# A minibinder for dTDP-4-dehydrorhamnose 3,5-epimerase

The target is a bacterial dTDP-4-dehydrorhamnose 3,5-epimerase.

Target sequence: MRIEQTLFPDVIKIIPTVYFDDRGFFYESFKGPLLKDAGLVSEFVQDNHSFSKKNVLRGMHFQKGQTKLINVISGVIFDVFVDIRKDSKTFGKWQGVILDGQKKEILLIPDGFAHGFYVLSDEAHLVYKVSSVYDPYMEKSFRYDDPFVSIQWPEGEKILSQRDQSNLSLKQVVL

Starting minibinder: MDRRERIRRDARRLAIRYARENGYEGLYAAAERIVRELRRRYGLSADDEFVRLLLLYAQVVIVRYALNR

The predicted pose of the binder on its target:
Amino acid sequence: MRIEQTLFPDVIKIIPTVYFDDRGFFYESFKGPLLKDAGLVSEFVQDNHSFSKKNVLRGMHFQKGQTKLINVISGVIFDVFVDIRKDSKTFGKWQGVILDGQKKEILLIPDGFAHGFYVLSDEAHLVYKVSSVYDPYMEKSFRYDDPFVSIQWPEGEKILSQRDQSNLSLKQVVL
Amino acid sequence: MDRRERIRRDARRLAIRYARENGYEGLYAAAERIVRELRRRYGLSADDEFVRLLLLYAQVVIVRYALNR
Repeated sequence: MRIEQTLFPDVIKIIPTVYFDDRGFFYESFKGPLLKDAGLVSEFVQDNHSFSKKNVLRGMHFQKGQTKLINVISGVIFDVFVDIRKDSKTFGKWQGVILDGQKKEILLIPDGFAHGFYVLSDEAHLVYKVSSVYDPYMEKSFRYDDPFVSIQWPEGEKILSQRDQSNLSLKQVVL
Repeated sequence: MDRRERIRRDARRLAIRYARENGYEGLYAAAERIVRELRRRYGLSADDEFVRLLLLYAQVVIVRYALNR
């Protein structure tokens, strides 16, 4: 297992050891004690599964106190995280990463970052763990095309939910 | 065409050439080589935000071309 830092020290990419043979593959997609011992997260309490078609964009979403562990089971996505910590020197800064289900790349996004993704493949299956149960009073969102954040999404069609089409700006939501 | 648009056009051309031959295998190393060549060619600083975005752009182009060929 390797850990790679992103632009933000607290957002990390995890690359598990994958064992391949003629039958397929095996890897440990989650190992709680390892992440806990590294001080990254204490507990995940809910798993979510999403299926998304090509050009689907979901985001930008965050919930205070929530850490996410993103695992792409199949497909390839452009995944984005944004620093939404009001007092951060990097407030409103973002990074995109490509997550490939074939490479088993896993992303840990701690509290203080918003998340979204754009599907590059024909389809994508994500399973992601969260450290707190979904709370409709705590979960917030902002527009994927926020002009202050200015995420450089891949060009092309964007297919969004009705909610994600109607999001407010980042500053309206957190300031 | 301004300088940054020209650099992106060069990045796209190199990325597509790579993807045509390799798919998106070696994605990160390939994108790093492309950006390193363009940094040398155009005298760009490694710390430049444009260089970081160019790296990401090259990665996306490689993946997209490979997935759609």

All structures and binding changes described here are computational predictions, not measurements.

## The loop before helix 2

What does the mutation G26D do in the binder loop that leads into helix 2?

Result: It is expected to enhance affinity, and this variant becomes the current lead. Neither glycine nor aspartate makes a lasting contact with the target, and binder Y28 even loses its hydrogen bonds to target E105 and the backbone of I98. The contacts therefore do not explain the gain. Aspartate may steady the loop or the start of the helix, as it often does in such places.

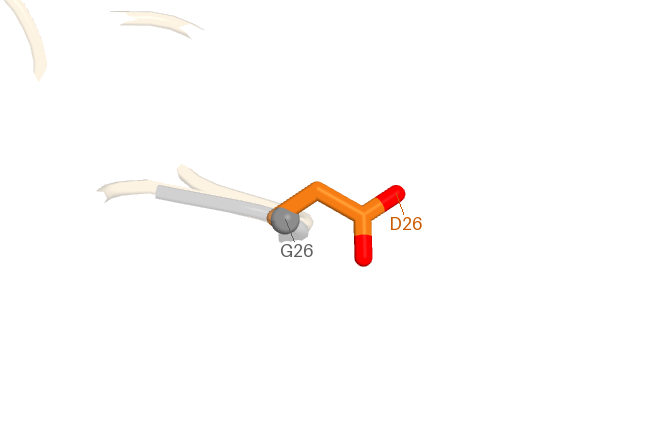
Close-up of G26D, with the old residue in gray and the new one in orange; target residues, blue in these close-ups, are too distant to appear here. Only one of the repeated predictions is pictured each time, with dashes for its possible hydrogen bonds; the description keeps to bonds found in a majority of the models.

## The middle of helix 3

How does the binder respond to V63A, which shortens a side chain on helix 3?

Result: The mutation is expected to reduce affinity sharply. In the current lead, V63 rests against target L120, whereas alanine has no consistent partner. Removing the valine's methyl groups probably leaves a gap over this hydrophobic part of the target.

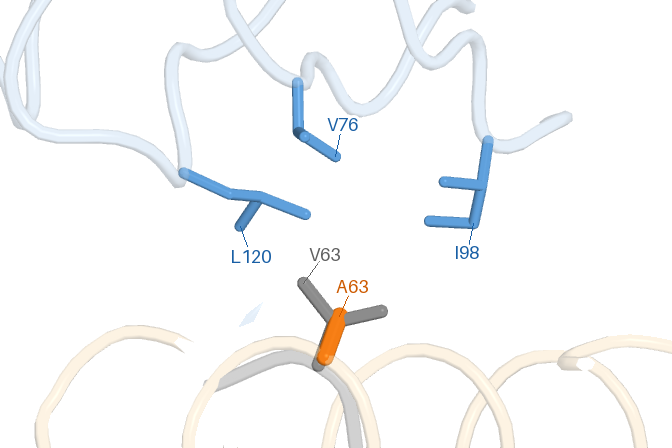
V63A, shown with target V76, I98 and L120.

What about Q59V, one helical turn earlier?

Result: A large reduction in affinity is expected. Binder Q59 only grazes target I98, while valine sits against it, and binder Y28 regains its hydrogen bond to the I98 backbone. However, binder L56 loses contact with target G96, and binder V63 with target L120. The branched side chain may gain its own contact at the cost of unseating its neighbors.

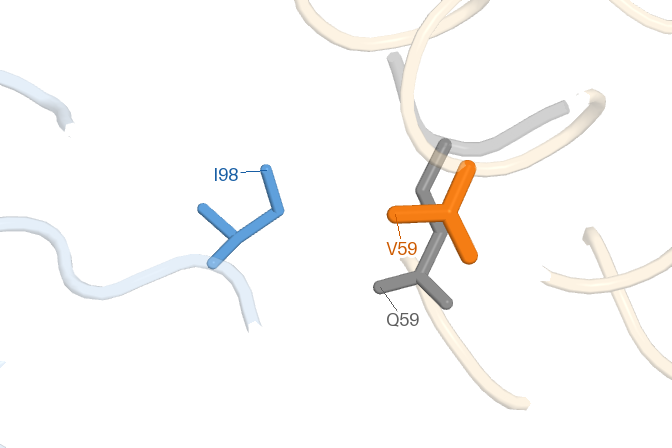
Q59V beside target I98.

What happens when L56F puts an aromatic ring on the same face of the helix?

Result: This variant is expected to reduce affinity greatly. Binder L56 lies across target F78, W94 and G96, all in strands. Phenylalanine keeps W94 and G96 and adds Q95, but loses F78. Farther along the helix, binder N68 loses its hydrogen bond to target K54. The rigid ring seems unable to settle where leucine does.

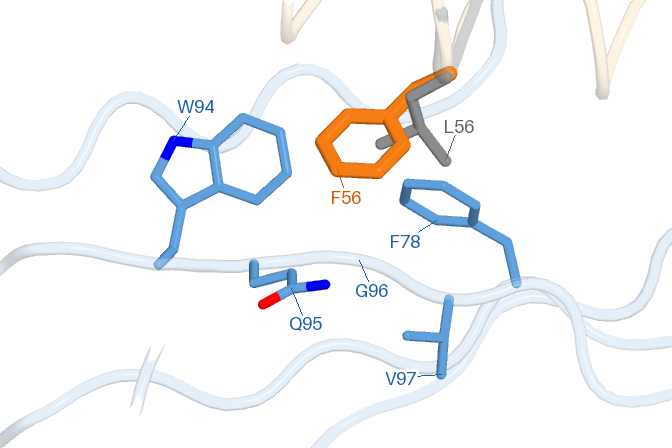
L56F, with target F78, W94, Q95, G96 and V97.

## The early part of helix 3

Binder R52 lies next to a target loop, so what is the effect of R52F?

Result: Affinity is expected to fall steeply. Arginine leans on target L7, and phenylalanine does too, so the contacts leave the loss unexplained. Touching L7 is evidently not enough, and arginine's charge or flexibility may matter.

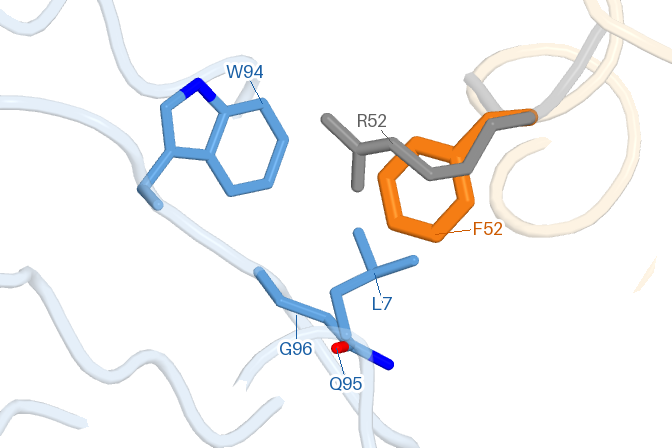
R52F near target L7, W94, Q95 and G96.

And if R52E reverses the charge there?

Result: This too is expected to reduce affinity by a wide margin. The shorter, acidic glutamate gives up the contact with target L7 and finds no replacement. Since neutral phenylalanine also fares badly, the loss of arginine is a likelier common cause than the added negative charge.

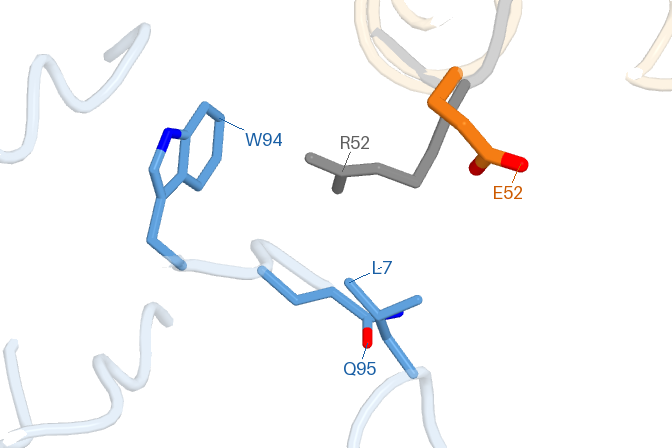
R52E, drawn with target L7, W94 and Q95.

## The C-terminal end of helix 3

What follows from L67Q, which places a polar side chain near the binder's C-terminus?

Result: The mutation is expected to reduce affinity markedly. Binder L67 nestles against target L120 and S121. Glutamine touches target K54 and S121 and forms a hydrogen bond to the L120 backbone.

The rest of the interface shifts as well. Binder Y24, Q59 and V60 pick up target V76, I98 and L120, respectively, while binder L27, L53 and L56 lose target I98, Q152 and W94. The new hydrogen bond apparently cannot make up for the leucine's fit.

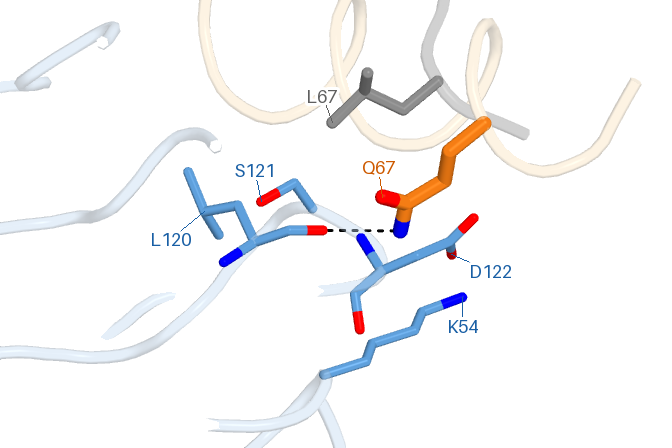
L67Q among target K54, L120, S121 and D122.

How does L67F, a larger hydrophobic replacement, compare with the current lead?

Result: A severe drop in affinity is expected. Phenylalanine keeps target S121, trades L120 for V76, and makes a hydrogen bond from its backbone to target K54. Binder Y24 and V63 also reach target V76, and binder R64 bonds to target N55, but binder L53 loses target Q152. Both replacements give up the nonpolar contact with L120, which suggests that leucine's shape matters as well as its hydrophobicity.

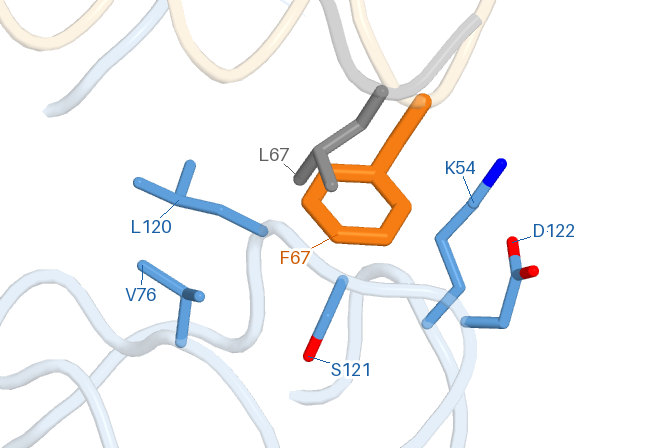
L67F, with target K54, V76, L120, S121 and D122.

What does N68A do at the next position?

Result: It is expected to leave affinity about the same, and the current lead is kept. Binder N68 forms a hydrogen bond to target K54, while alanine has no regular contact. That bond appears dispensable, perhaps because water can replace it at the end of the helix.

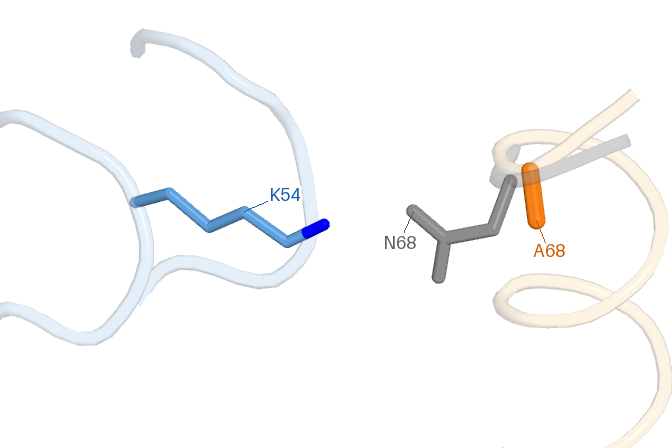
N68A and target K54.

## Along the binding face of helix 3

What comes of trimming binder V60 with V60A?

Result: The variant is expected to reduce affinity. Valine touches both target F78 and P154, and alanine retains only P154. New polar contacts appear elsewhere: a salt bridge from binder R12 to target E155, and hydrogen bonds from binder Y28 and R64 to the target I98 backbone and N55, respectively. They do not seem to offset the lost hydrophobic contact with F78.

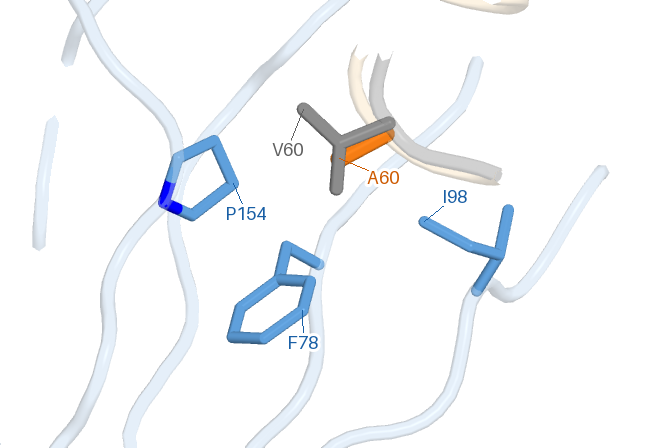
V60A, shown with target F78, I98 and P154.

Back at the end of the helix, how does N68P fare?

Result: Affinity is expected to decrease. The hydrogen bond to target K54 disappears, and binder Y24 gains a contact with target V76. Alanine loses the same bond at no evident cost, so proline itself is the more likely problem. It lacks a backbone amide hydrogen and may distort the helical turn that carries binder L67.

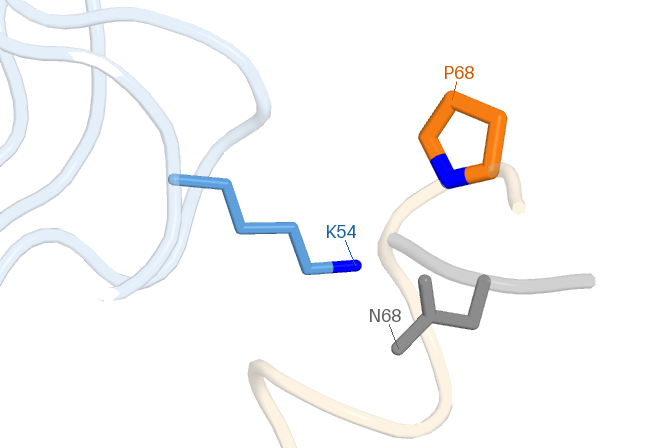
N68P opposite target K54.

What if V60L enlarges the binder's side chain at position 60?

Result: Little change in affinity is expected, and the valine stays. Leucine keeps target F78 and P154 and extends to I98 and L120. Binder V63 switches from target L120 to I98, and binder R64 gains target P154, while binder L53 and L56 lose target Q152 and G96. Gains and losses may cancel. Taken with V60A, this suggests that the position needs enough bulk to reach F78, with no benefit from the extra size of leucine.

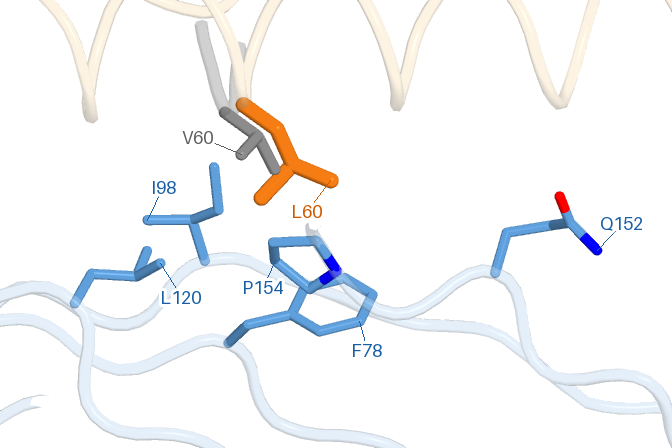
V60L surrounded by target F78, I98, L120, Q152 and P154.

What is the effect of R64I, which swaps a charged side chain for a hydrophobic one?

Result: Affinity is expected to hold roughly steady, so the current lead stands. Binder R64 forms hydrogen bonds to target Y118 and the backbone of E155. Isoleucine loses these and rests on target L120 instead. Binder R12 also gains a salt bridge to target E155, and binder Y28 a hydrogen bond to target E105. The new contacts may roughly balance the lost bonds.

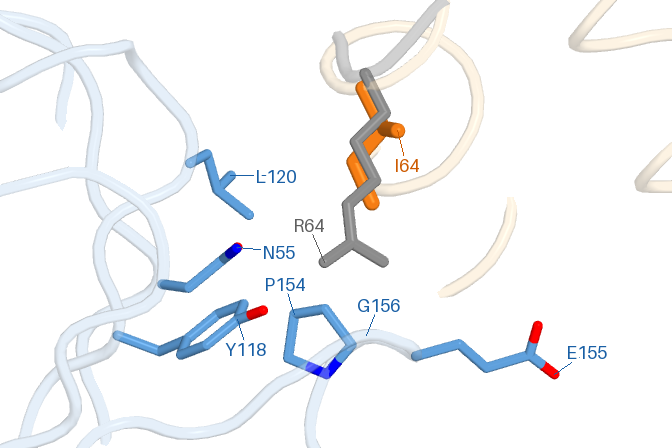
R64I, with target N55, Y118, L120, P154 and E155.

What happens when R52A cuts the binder's arginine back to a methyl group?

Result: The mutation is expected to reduce affinity drastically. Alanine loses the contact with target L7 and makes no other. It adds neither bulk nor negative charge, which strengthens the inference that arginine supplies something all the replacements lack. The contacts show no salt bridge from R52 to the target, so its contribution remains uncertain.

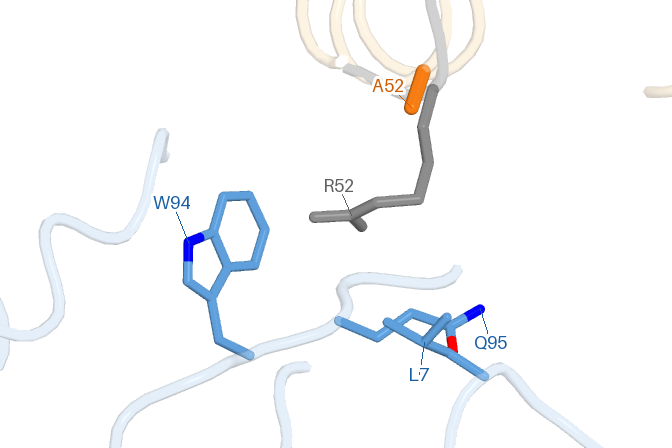
R52A near target L7, W94 and Q95.

## Across the loop and helices 2 and 3

What does Y24I do in the binder loop before helix 2?

Result: It is expected to reduce affinity. Binder Y24 lies against target D100, whereas isoleucine only brushes target V76, D100 and K103. Binder Q59 and V63 gain contacts with target I98 and V76, respectively, without recovering the loss. Tyrosine's longer reach and polar tip probably suit the acidic D100 better than a short hydrocarbon does.

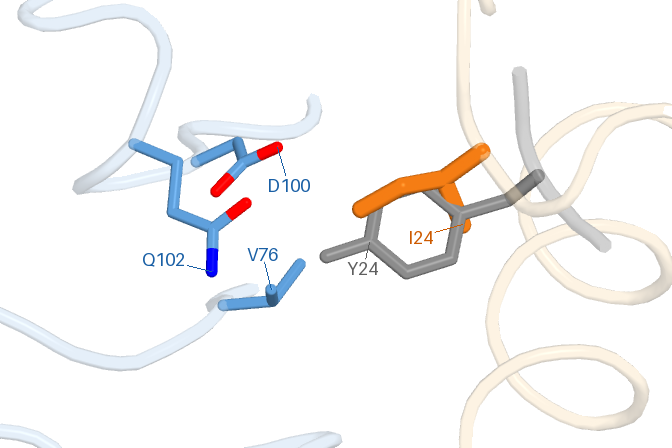
Y24I, drawn with target V76, D100 and Q102.

How does the binder take V63I, which adds a carbon to that helix 3 side chain?

Result: A large loss of affinity is expected. Isoleucine keeps the valine's contact with target L120 and adds V76, and binder Y28 regains its hydrogen bonds to target E105 and the I98 backbone. These additions do not account for the decline. Since alanine also fares badly, the site may be closely matched to valine's size.

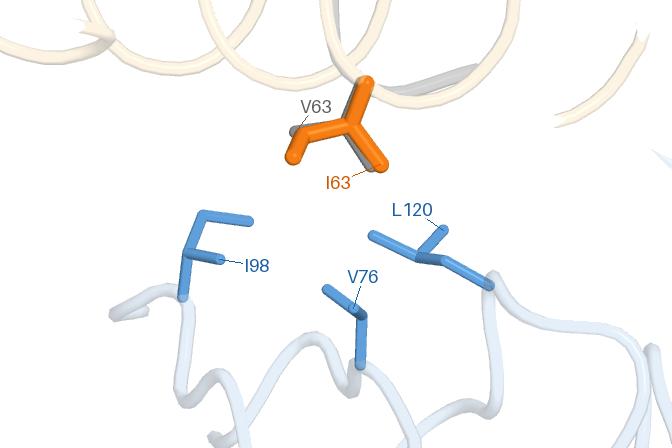
V63I among target V76, I98 and L120.

What about R64Q, which gives the binder a neutral but polar side chain at position 64?

Result: This mutation is expected to enhance affinity, and the variant, G26D+R64Q, becomes the current lead. Glutamine loses arginine's hydrogen bond to target Y118, but keeps the one to the E155 backbone and also lies against L120. Elsewhere, binder Y28 recovers its bonds to target E105 and the I98 backbone, and binder L53 loses target Q152. Glutamine may do well because it combines the backbone bond seen with arginine and the L120 contact seen with isoleucine.

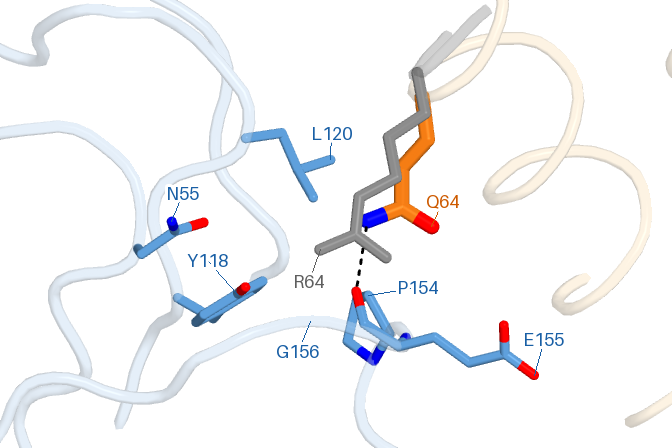
R64Q, with target N55, Y118, L120, P154 and E155.

What does Y28N, on helix 2 of the binder, do to the current lead?

Result: Affinity is expected to stay essentially level, and the mutation is not carried forward. Binder Y28 forms hydrogen bonds to target E105 and the I98 backbone, while the shorter asparagine has no persistent contact. These bonds come and go in variants with very different outcomes, which also suggests that they contribute little.

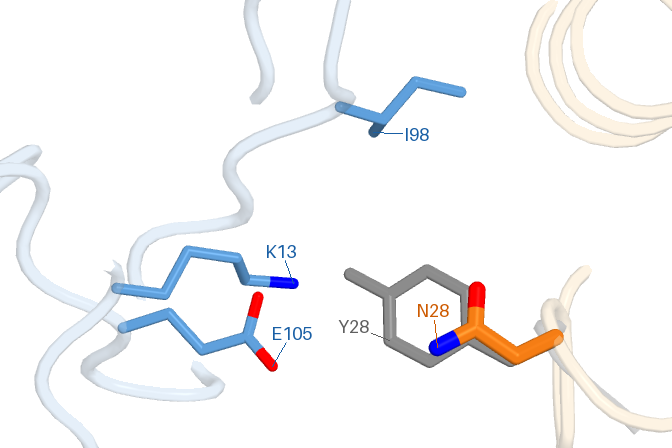
Y28N, shown with target K13, I98 and E105.

## The complex and what the target favors

The best design overall is G26D+R64Q. It is expected to bind much more strongly than the starting minibinder, and its interface is predicted with confidence.

Final sequence: MDRRERIRRDARRLAIRYARENGYEDLYAAAERIVRELRRRYGLSADDEFVRLLLLYAQVVIVQYALNR

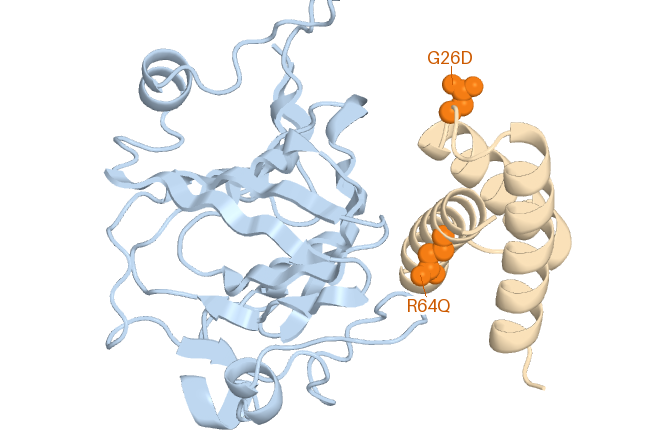
The whole final complex, with the target in pale blue, the binder in pale orange and the side chains that differ from the start as orange spheres.

The predictions favor a helix that lays closely fitted aliphatic side chains along the target's strands and neighboring loops. Binder L56 covers target F78, W94 and G96, binder V63 meets target I98 and L120, and binder L67 meets target L120 and S121. Every replacement tried at these positions carries a large predicted cost. Position 60 accepts valine or leucine against target F78 and P154. Binder L27 and L53 add contacts with target I98 and W94, but are untested.

Around this core, the predictions favor arginine at binder position 52, glutamine over valine at 59, tyrosine over isoleucine at 24, and aspartate over glycine at 26. At 64 they favor glutamine, which can both touch target L120 and bond to the E155 backbone. The hydrogen bonds from binder Y28 and N68 appear optional.

The changes to avoid, by these predictions, are aromatic rings at 56 or 67, glutamine at 67, alanine at 60, a smaller or larger side chain at 63, proline at 68 and the loss of R52. Extra contacts are not a reliable sign of better predicted binding here, and preserving the fit of helix 3 appears to matter more.